# A helical minibinder against the ATP synthase epsilon chain

The target was the epsilon chain of ATP synthase from Planctomycetia. Its binding site combined a largely nonpolar face of β-strands with neighbouring loops and charged helical residues.

Target sequence: MAGISCIVVTPEDTILDEKADFVVVPLFDGELGIGANHSPMIGRLGYGELRLRTGGNVQRFYVDGGFVEVLGDTITVLTNQAVLTTEVDLEESRSQLAEANKLPIATAEQLEIRERRISQARGKIRLADRG

Starting minibinder, 65 residues: SLLEMARDLRDTTKNLSKKERSQLEKAIKAMEDYHNAGEKTEEGYKAVDANLPALWRIYVRVERQ

This is the structural model for those sequences.
């Protein structure tokens, strides 16, 4: 079966190295669907859901920013963190959001960190709530 | 875009080491060369690709602060 190799790594681990028929990645500015023979590209990931379809099955992961590279029939996801959506803890994610809302905003750097933490927590909450 | 993110990372991160700054400038240069090329070549893409691991490690380090 012709397919796509999807490799998901963090700096510490290879999280996933599997074949898929179709992959959807959460770019910073929207979702991108990737099938076989997609043009080469490198994109910036947002904080959201990576989906891999293999036949009738779909695997879903939260990915925590980073980059995606498409070259030939290989998709490489370089991310800070990747976890199965079913393993995302809703209560922990809500706590993360609450803590992020308390972060200081006195400097541009502080505001950027706060907004990043809010986006990460909200991304997790959306995914845990669905499932 | 990835180029814009890399430039922002270079320009806003206060605690870049000398090594990290050099690596980031090299990645940015490769992306600028690839972006500005009239014809996208495999060699240009490979130059960008070679710099992704360093860019990724710097990005993650900053993301985790």
């Amino acid at each position: 079966m012709a397919g796509i190799s999807c490799i998901v790594v963090t700096p510490e681990d290879t999280i996933l190295d599997e074949k898929a028929d179709f992959v959807v990645v959460p770019l910073f500015d929207g979702e991108l669907g990737i099938g076989a023979n997609h043009s080469p590209m490198i994109g910036r990931l947002g904080y959201g859901e990576l989906r891999l379809r293999t036949g009738g099955n779909v695997q879903r992961f939260y990915v925590d920013g980073g980059f995606v590279e498409v070259l030939g029939d290989t998709i490489t996801v370089l991310t800070n963190q990747a976890v199965l959506t079913t393993e995302v803890d809703l209560e922990e994610s809500r706590s993360q959001l609450a803590e992020a809302n308390k972060l200081p905003i006195a400097t541009a750097e502080q505001l950027e960190i706060r907004e990043r933490r809010i986006s990460q927590a909200r991304g997790k909450i959306r995914l845990a709530d669905r499932g | 875009s990835l180029l814009e993110m890399a430039r922002d990372l270079r320009d806003t991160t206060k605690n870049l080491s000398k090594k990290e700054r050099s690596q980031l400038e090299k990645a940015i240069k490769a992306m600028e060369d690839y972006h500005n090329a009239g014809e996208k070549t495999e060699e240009g893409y490979k130059a960008v690709d070679a710099n992704l691991p360093a860019l990724w490690r710097i990005y993650v380090r900053v993301e985790r602060q």

The binder's first and third helices lay against target Ile42 and Phe67, and its C-terminal end reached target Arg116 and Arg117. All structures and binding outcomes described here were predicted by computation, not measured in an assay. Each design made substitutions in the best binder so far, the working design, and was compared with it.

## 1. M5F+L52Q+Y59F

In the binder's first helix, Met5 touched target Arg44 and Phe67. In its third, Leu52 touched target Ile42 and Leu78, and Tyr59 met target Gly66 and Phe67. The combination ranked worse and gave no reliable pose. Placing polar glutamine against nonpolar residues may have contributed, but its effect was not isolated.

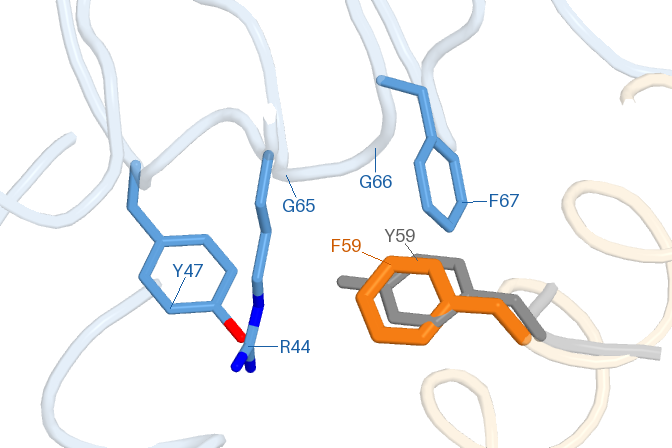
Y59F near target Gly66 and Phe67, with the old side chain gray, the new one orange and target residues blue. In every panel, a dashed line is a polar contact in that particular model; the text counts only contacts that most of the models share.

## 2. Y45F

Tyr45, in the binder's third helix, rested against target Pro40, Ile42 and Leu71 and hydrogen-bonded to Glu69 and the Val70 backbone. Removing its hydroxyl was predicted to boost binding greatly, and this became the working design. Phe45 gave up those hydrogen bonds, kept the packing and also reached target Met41. The bonds probably had not repaid the cost of stripping water from the hydroxyl.

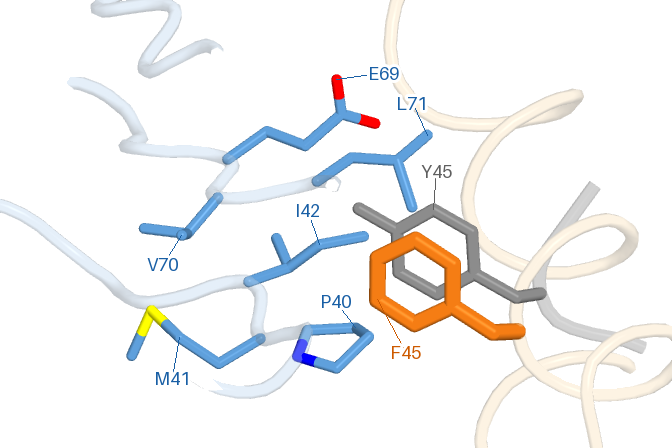
Y45F among target Pro40, Met41, Ile42 and Leu71.

## 3. V62W

Binder Val62, late in the third helix, met target Arg116 through a backbone hydrogen bond. Tryptophan made a far poorer predicted binder, with no dependable placement. Its bulk may have disturbed the helix end, though the contacts did not explain the loss.

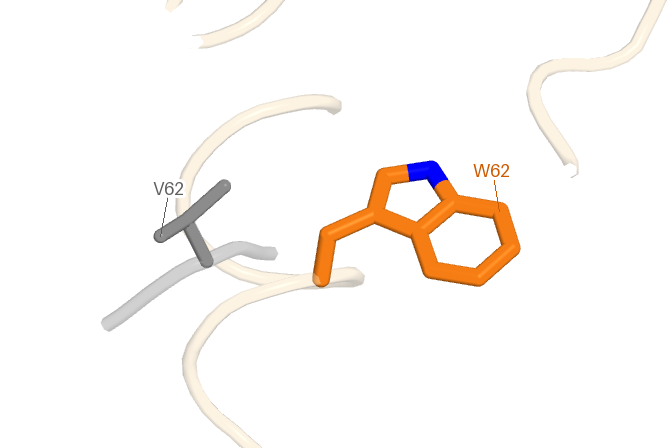
V62W, with no target residue close enough to draw.

## 4. F45V+E63R+Q65N

Binder Phe45 covered the target's Ile42 patch, and the backbone of terminal Gln65 bonded to target Arg117. Binder Glu63 formed a salt bridge with target Arg116 and hydrogen bonds with Tyr47 and Gln120. This design ranked far worse, and its pose was uncertain. Lost aromatic packing and charge reversal were both plausible causes.

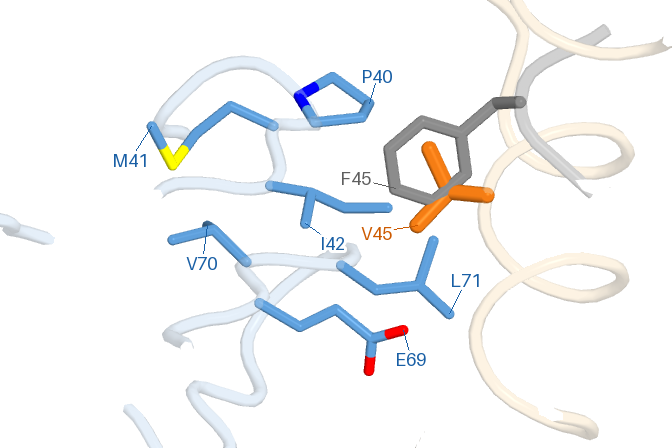
F45V beside target Pro40, Ile42 and Leu71.

## 5. E63R

Binder Glu63, at the end of the third helix, paired with target Arg116 but also lay near acidic Asp64. Arginine alone was expected to reduce affinity sharply. No convincing complex emerged, suggesting that repulsion from target Arg116 outweighed any attraction to Asp64.

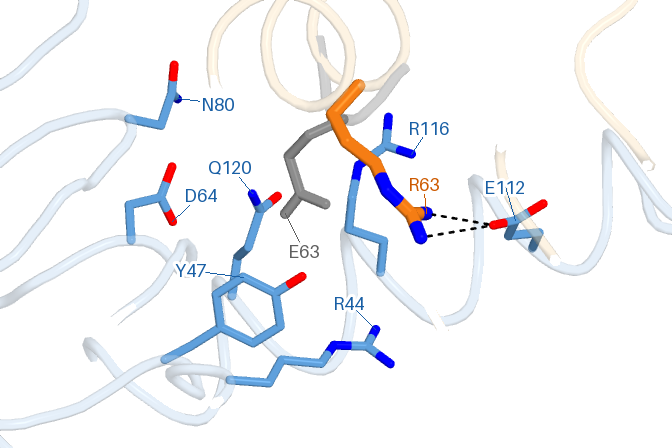
E63R near target Tyr47, Asp64 and Arg116.

## 6. N15D+V62I+E63K

Asn15, in a binder loop, had no lasting target contact, whereas Val62 and Glu63 both engaged target Arg116. The substitutions were predicted to impair binding severely and left the pose unresolved. Charge reversal at position 63 was again a suspect, although the others could have contributed.

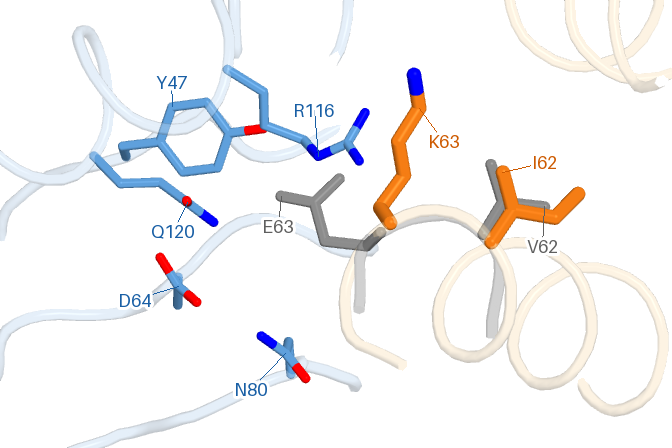
E63K and V62I, laid onto the earlier pose, near target Tyr47 and Arg116.

## 7. F45Q

Binder Phe45 lay against target Pro40, Met41, Ile42 and Leu71. With glutamine there, the design ranked far worse and could not be placed reliably. A flexible polar amide was probably a poor partner for this nonpolar patch.

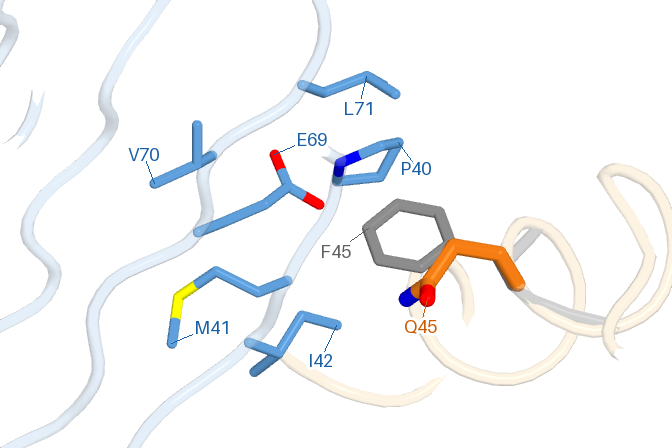
F45Q, laid onto the earlier pose, beside target Pro40, Met41 and Ile42.

## 8. E63D

Binder Glu63 reached target Tyr47, Arg116 and Gln120. Shortening it was predicted to diminish binding. Asp63 formed salt bridges with target Arg116 and Arg117 and hydrogen bonds with Asn80 and Gln120, but lost Tyr47. Reach apparently mattered as well as charge.

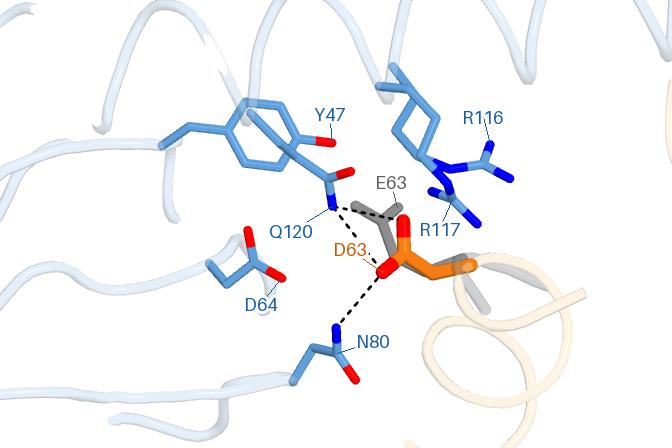
E63D among target Tyr47, Asn80, Arg116 and Arg117.

## 9. E63K

Lysine alone replaced binder Glu63, the salt-bridge partner of target Arg116. The result was a far poorer predicted binder without a trustworthy pose. As with arginine, a positive charge seemed ill suited to this arginine-bearing target helix.

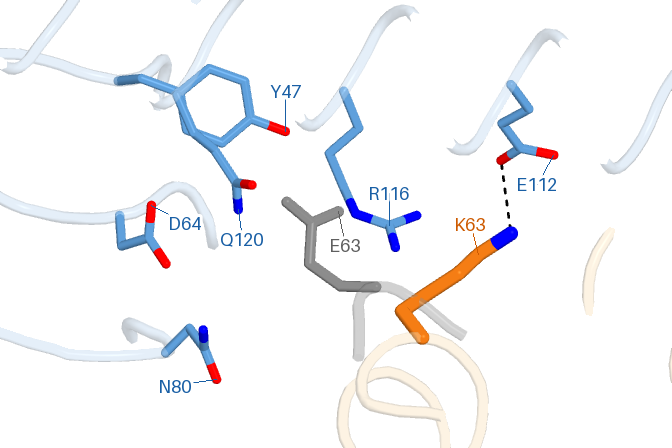
E63K near target Asp64, Arg116 and Gln120.

## 10. Y59Q

Binder Tyr59 lay across target Gly65, Gly66 and Phe67. Glutamine was expected to enhance affinity and entered the working design. Gln59 touched only Phe67, while binder Trp56 gained a hydrogen bond to the target's Thr79 backbone and binder Asp49 met target Ile42 and Glu69. Some contacts lapsed, including binder Phe45 with target Leu71. Removing the ring may have let the helix settle differently.

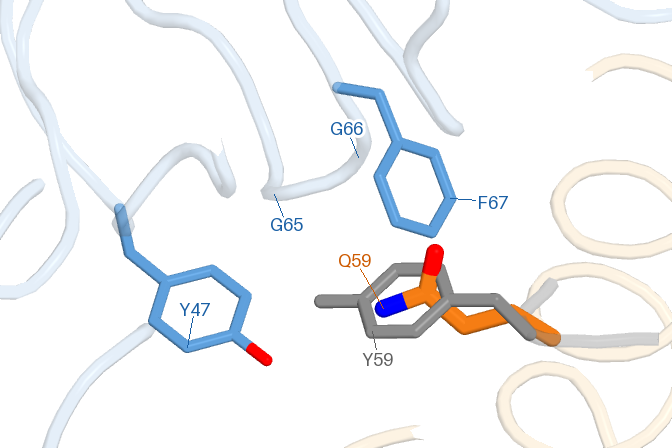
Y59Q beside target Gly65, Gly66 and Phe67.

## 11. W56Y

Trp56, midway along the binder's third helix, contacted target Val9, Thr10, Pro11, Phe67, Leu78 and Thr79. Tyrosine ranked far worse. It still bonded to the Thr79 backbone but no longer reached Val9 or Thr10, suggesting that the breadth of the indole ring mattered.

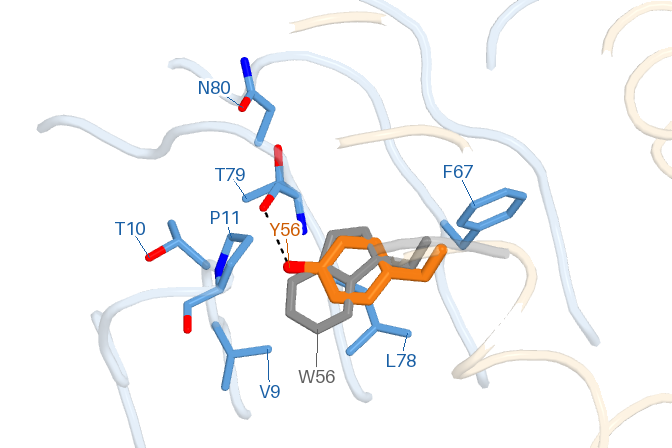
W56Y among target Val9, Thr10, Pro11 and Phe67.

## 12. D8E+F45L+E63Q

Binder Asp8, in the first helix, had no persistent partner. Phe45 touched target Pro40, Met41 and Ile42, and Glu63 engaged target Tyr47 and Arg116. Together the substitutions were predicted to impair binding. Leu45 kept the same neighbours, Gln63 bonded to target Asp64 instead of Tyr47, and Glu8 approached target Glu112. That repulsion, the smaller side chain at 45 or the lost charge at 63 could each have been costly.

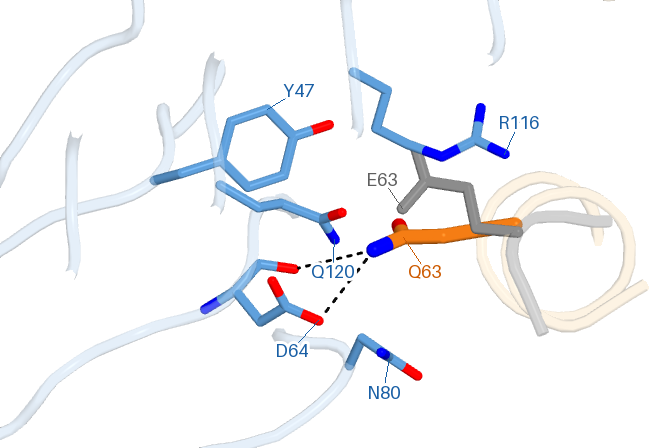
E63Q near target Asp64, Asn80 and Arg116.

## 13. M5F+D49V+Q65K

Binder Met5 touched target Arg44 and Phe67, third-helix Asp49 sat against target Ile42 and Glu69, and Gln65 grazed target Arg117. Predicted binding was essentially unchanged, so the working design stayed. Phe5 and Lys65 kept the same partners, and Val49 touched only Ile42. Added packing on target Leu71 and Ile42 may have offset a lost hydrogen bond to Tyr47.

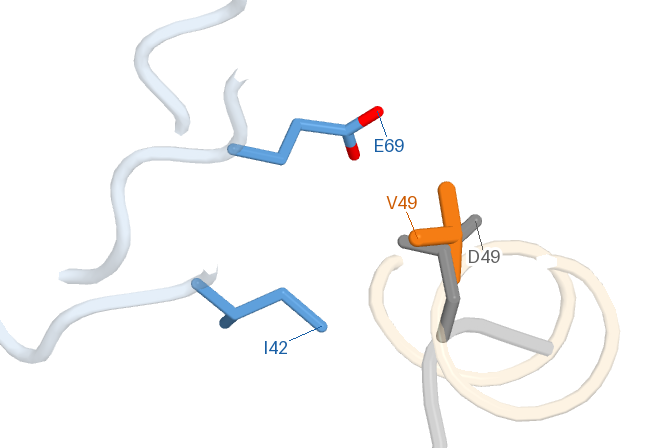
D49V beside target Ile42 and Glu69.

## 14. S17T

Ser17 sat in a binder loop without stable target contact. Threonine ranked about the same and was not kept. It also found no partner, which probably explained the indifference.

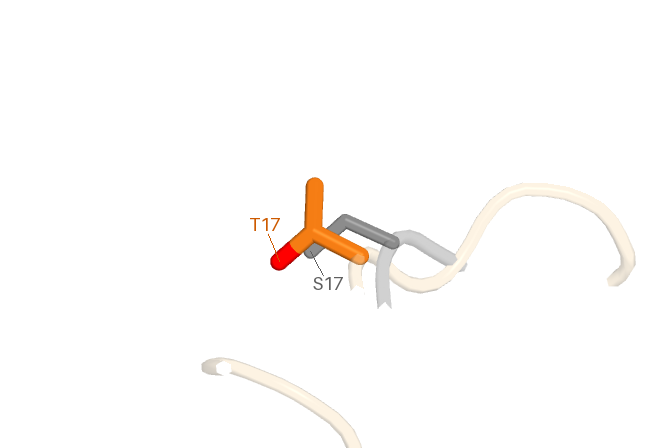
S17T, with no target residue near enough to show.

## 15. D8H+N15D+D49A

Binder Asp8 and Asn15 lacked lasting contacts, while Asp49 pressed against target Ile42 and the like-charged Glu69. The combination was predicted to improve binding and became the working design. His8 touched and hydrogen-bonded to target Glu112, Asp15 remained unengaged, and Ala49 only brushed its neighbours. Binder Phe45 and Val48 regained target Leu71 and Ile42, respectively, although the bond to target Tyr47 was lost. Relieved repulsion and the histidine contact were likely contributors, but neither was isolated.

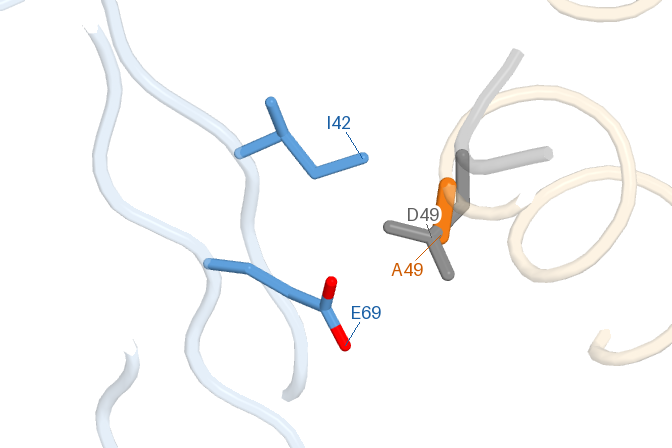
D49A beside target Ile42 and Glu69.

## 16. F45R

Binder Phe45 once more spanned target Pro40, Met41, Ile42 and Leu71. Arginine was expected to reduce affinity greatly. The binder adopted a different pose, with Arg45 touching target Ser5 and forming a salt bridge with Asp17. The nonpolar patch presumably could not accommodate a charge.

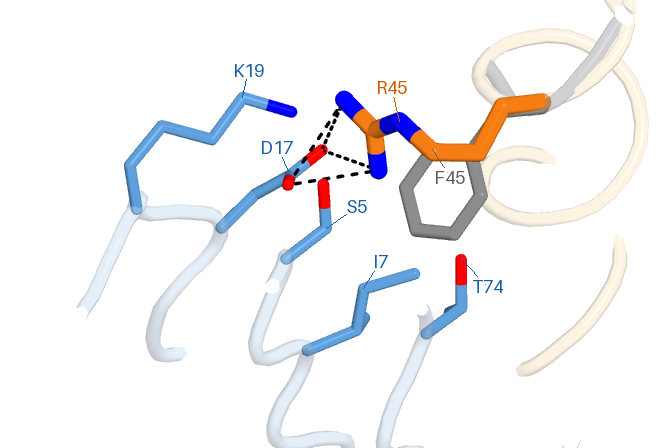
F45R near target Ser5 and Asp17, with the old binder laid onto the new pose.

## 17. W56Y

In the updated working design, Trp56 still stretched from target Val9 to Phe67 and Thr79. Tyrosine again made a far poorer predicted binder. It lost Val9 and Thr10, and this time the Thr79 hydrogen bond too, supporting a need for the larger ring.

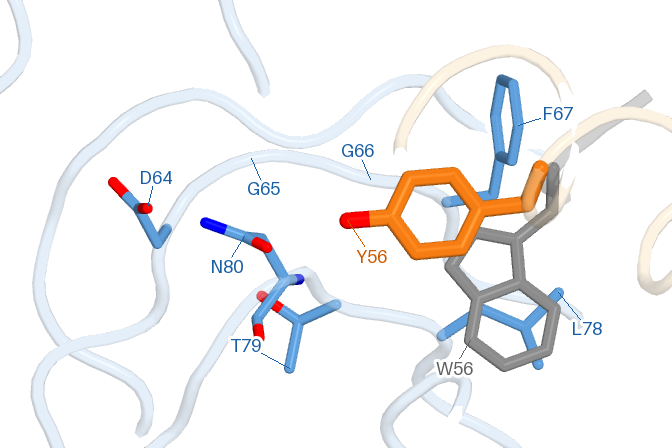
W56Y near target Phe67, Leu78 and Thr79.

## 18. E63L

By now binder Glu63 simply leaned on target Arg116. Leucine ranked worse. It kept that contact, while binder Leu52 lost target Leu78. The local packing did not explain the decline, though a looser attraction between glutamate and the target's arginines may have mattered.

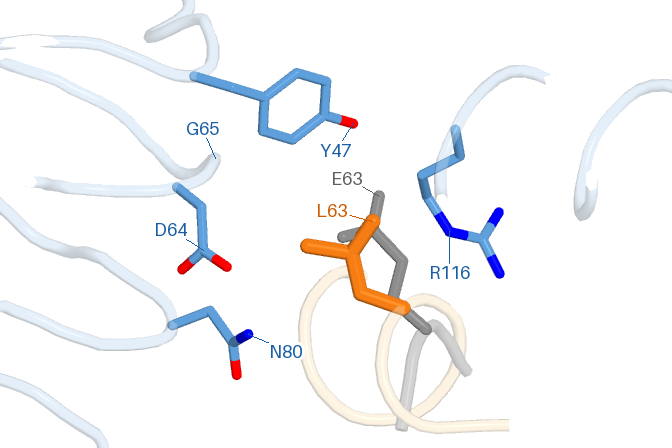
E63L near target Tyr47 and Arg116.

## 19. Q59L

Binder Gln59 rested on target Phe67. Leucine left predicted affinity about the same and was not adopted. It made the same contact, suggesting that the earlier gain owed more to removing tyrosine than to adding an amide.

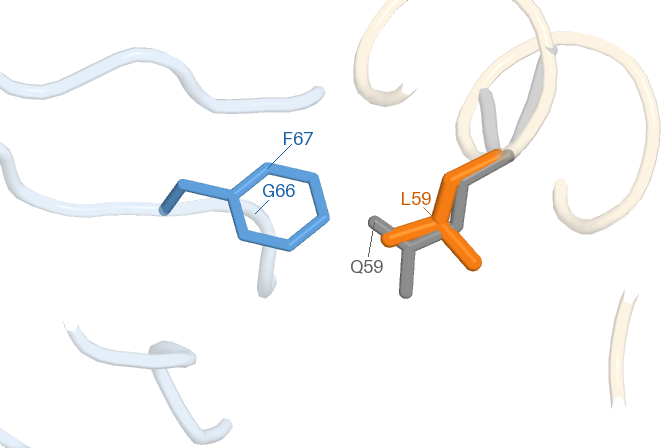
Q59L beside target Gly66 and Phe67.

## The final design and what the target favored

Design 15, carrying D8H+N15D+Y45F+D49A+Y59Q, was the best overall. It ranked far better than the start and had a confidently predicted interface.

Final sequence: SLLEMARHLRDTTKDLSKKERSQLEKAIKAMEDYHNAGEKTEEGFKAVAANLPALWRIQVRVERQ

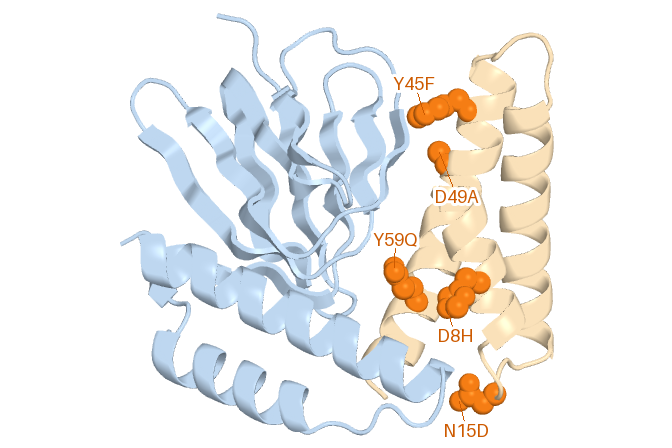
The final complex, with the target pale blue, the binder pale orange and substituted side chains as orange spheres.

The predictions favored a third helix anchored by phenylalanine at 45, on the target's Pro40, Met41, Ile42 and Leu71, and tryptophan at 56, broad enough to reach target Val9 and Thr10. Binder Leu2, Met5, Val48, Leu52 and Leu55 completed the nonpolar face over target Ile42 and Phe67. Binder Arg64, never varied, paired with target Glu12.

At the edges, the predictions favored glutamate at 63 near target Arg116 and a medium-sized side chain, glutamine or leucine, at 59. Histidine at 8 and alanine at 49 were favored as part of a combination. They disfavored polar or charged groups at 45, a smaller ring at 56, tryptophan at 62, and a shorter, nonpolar or especially a positive side chain at 63.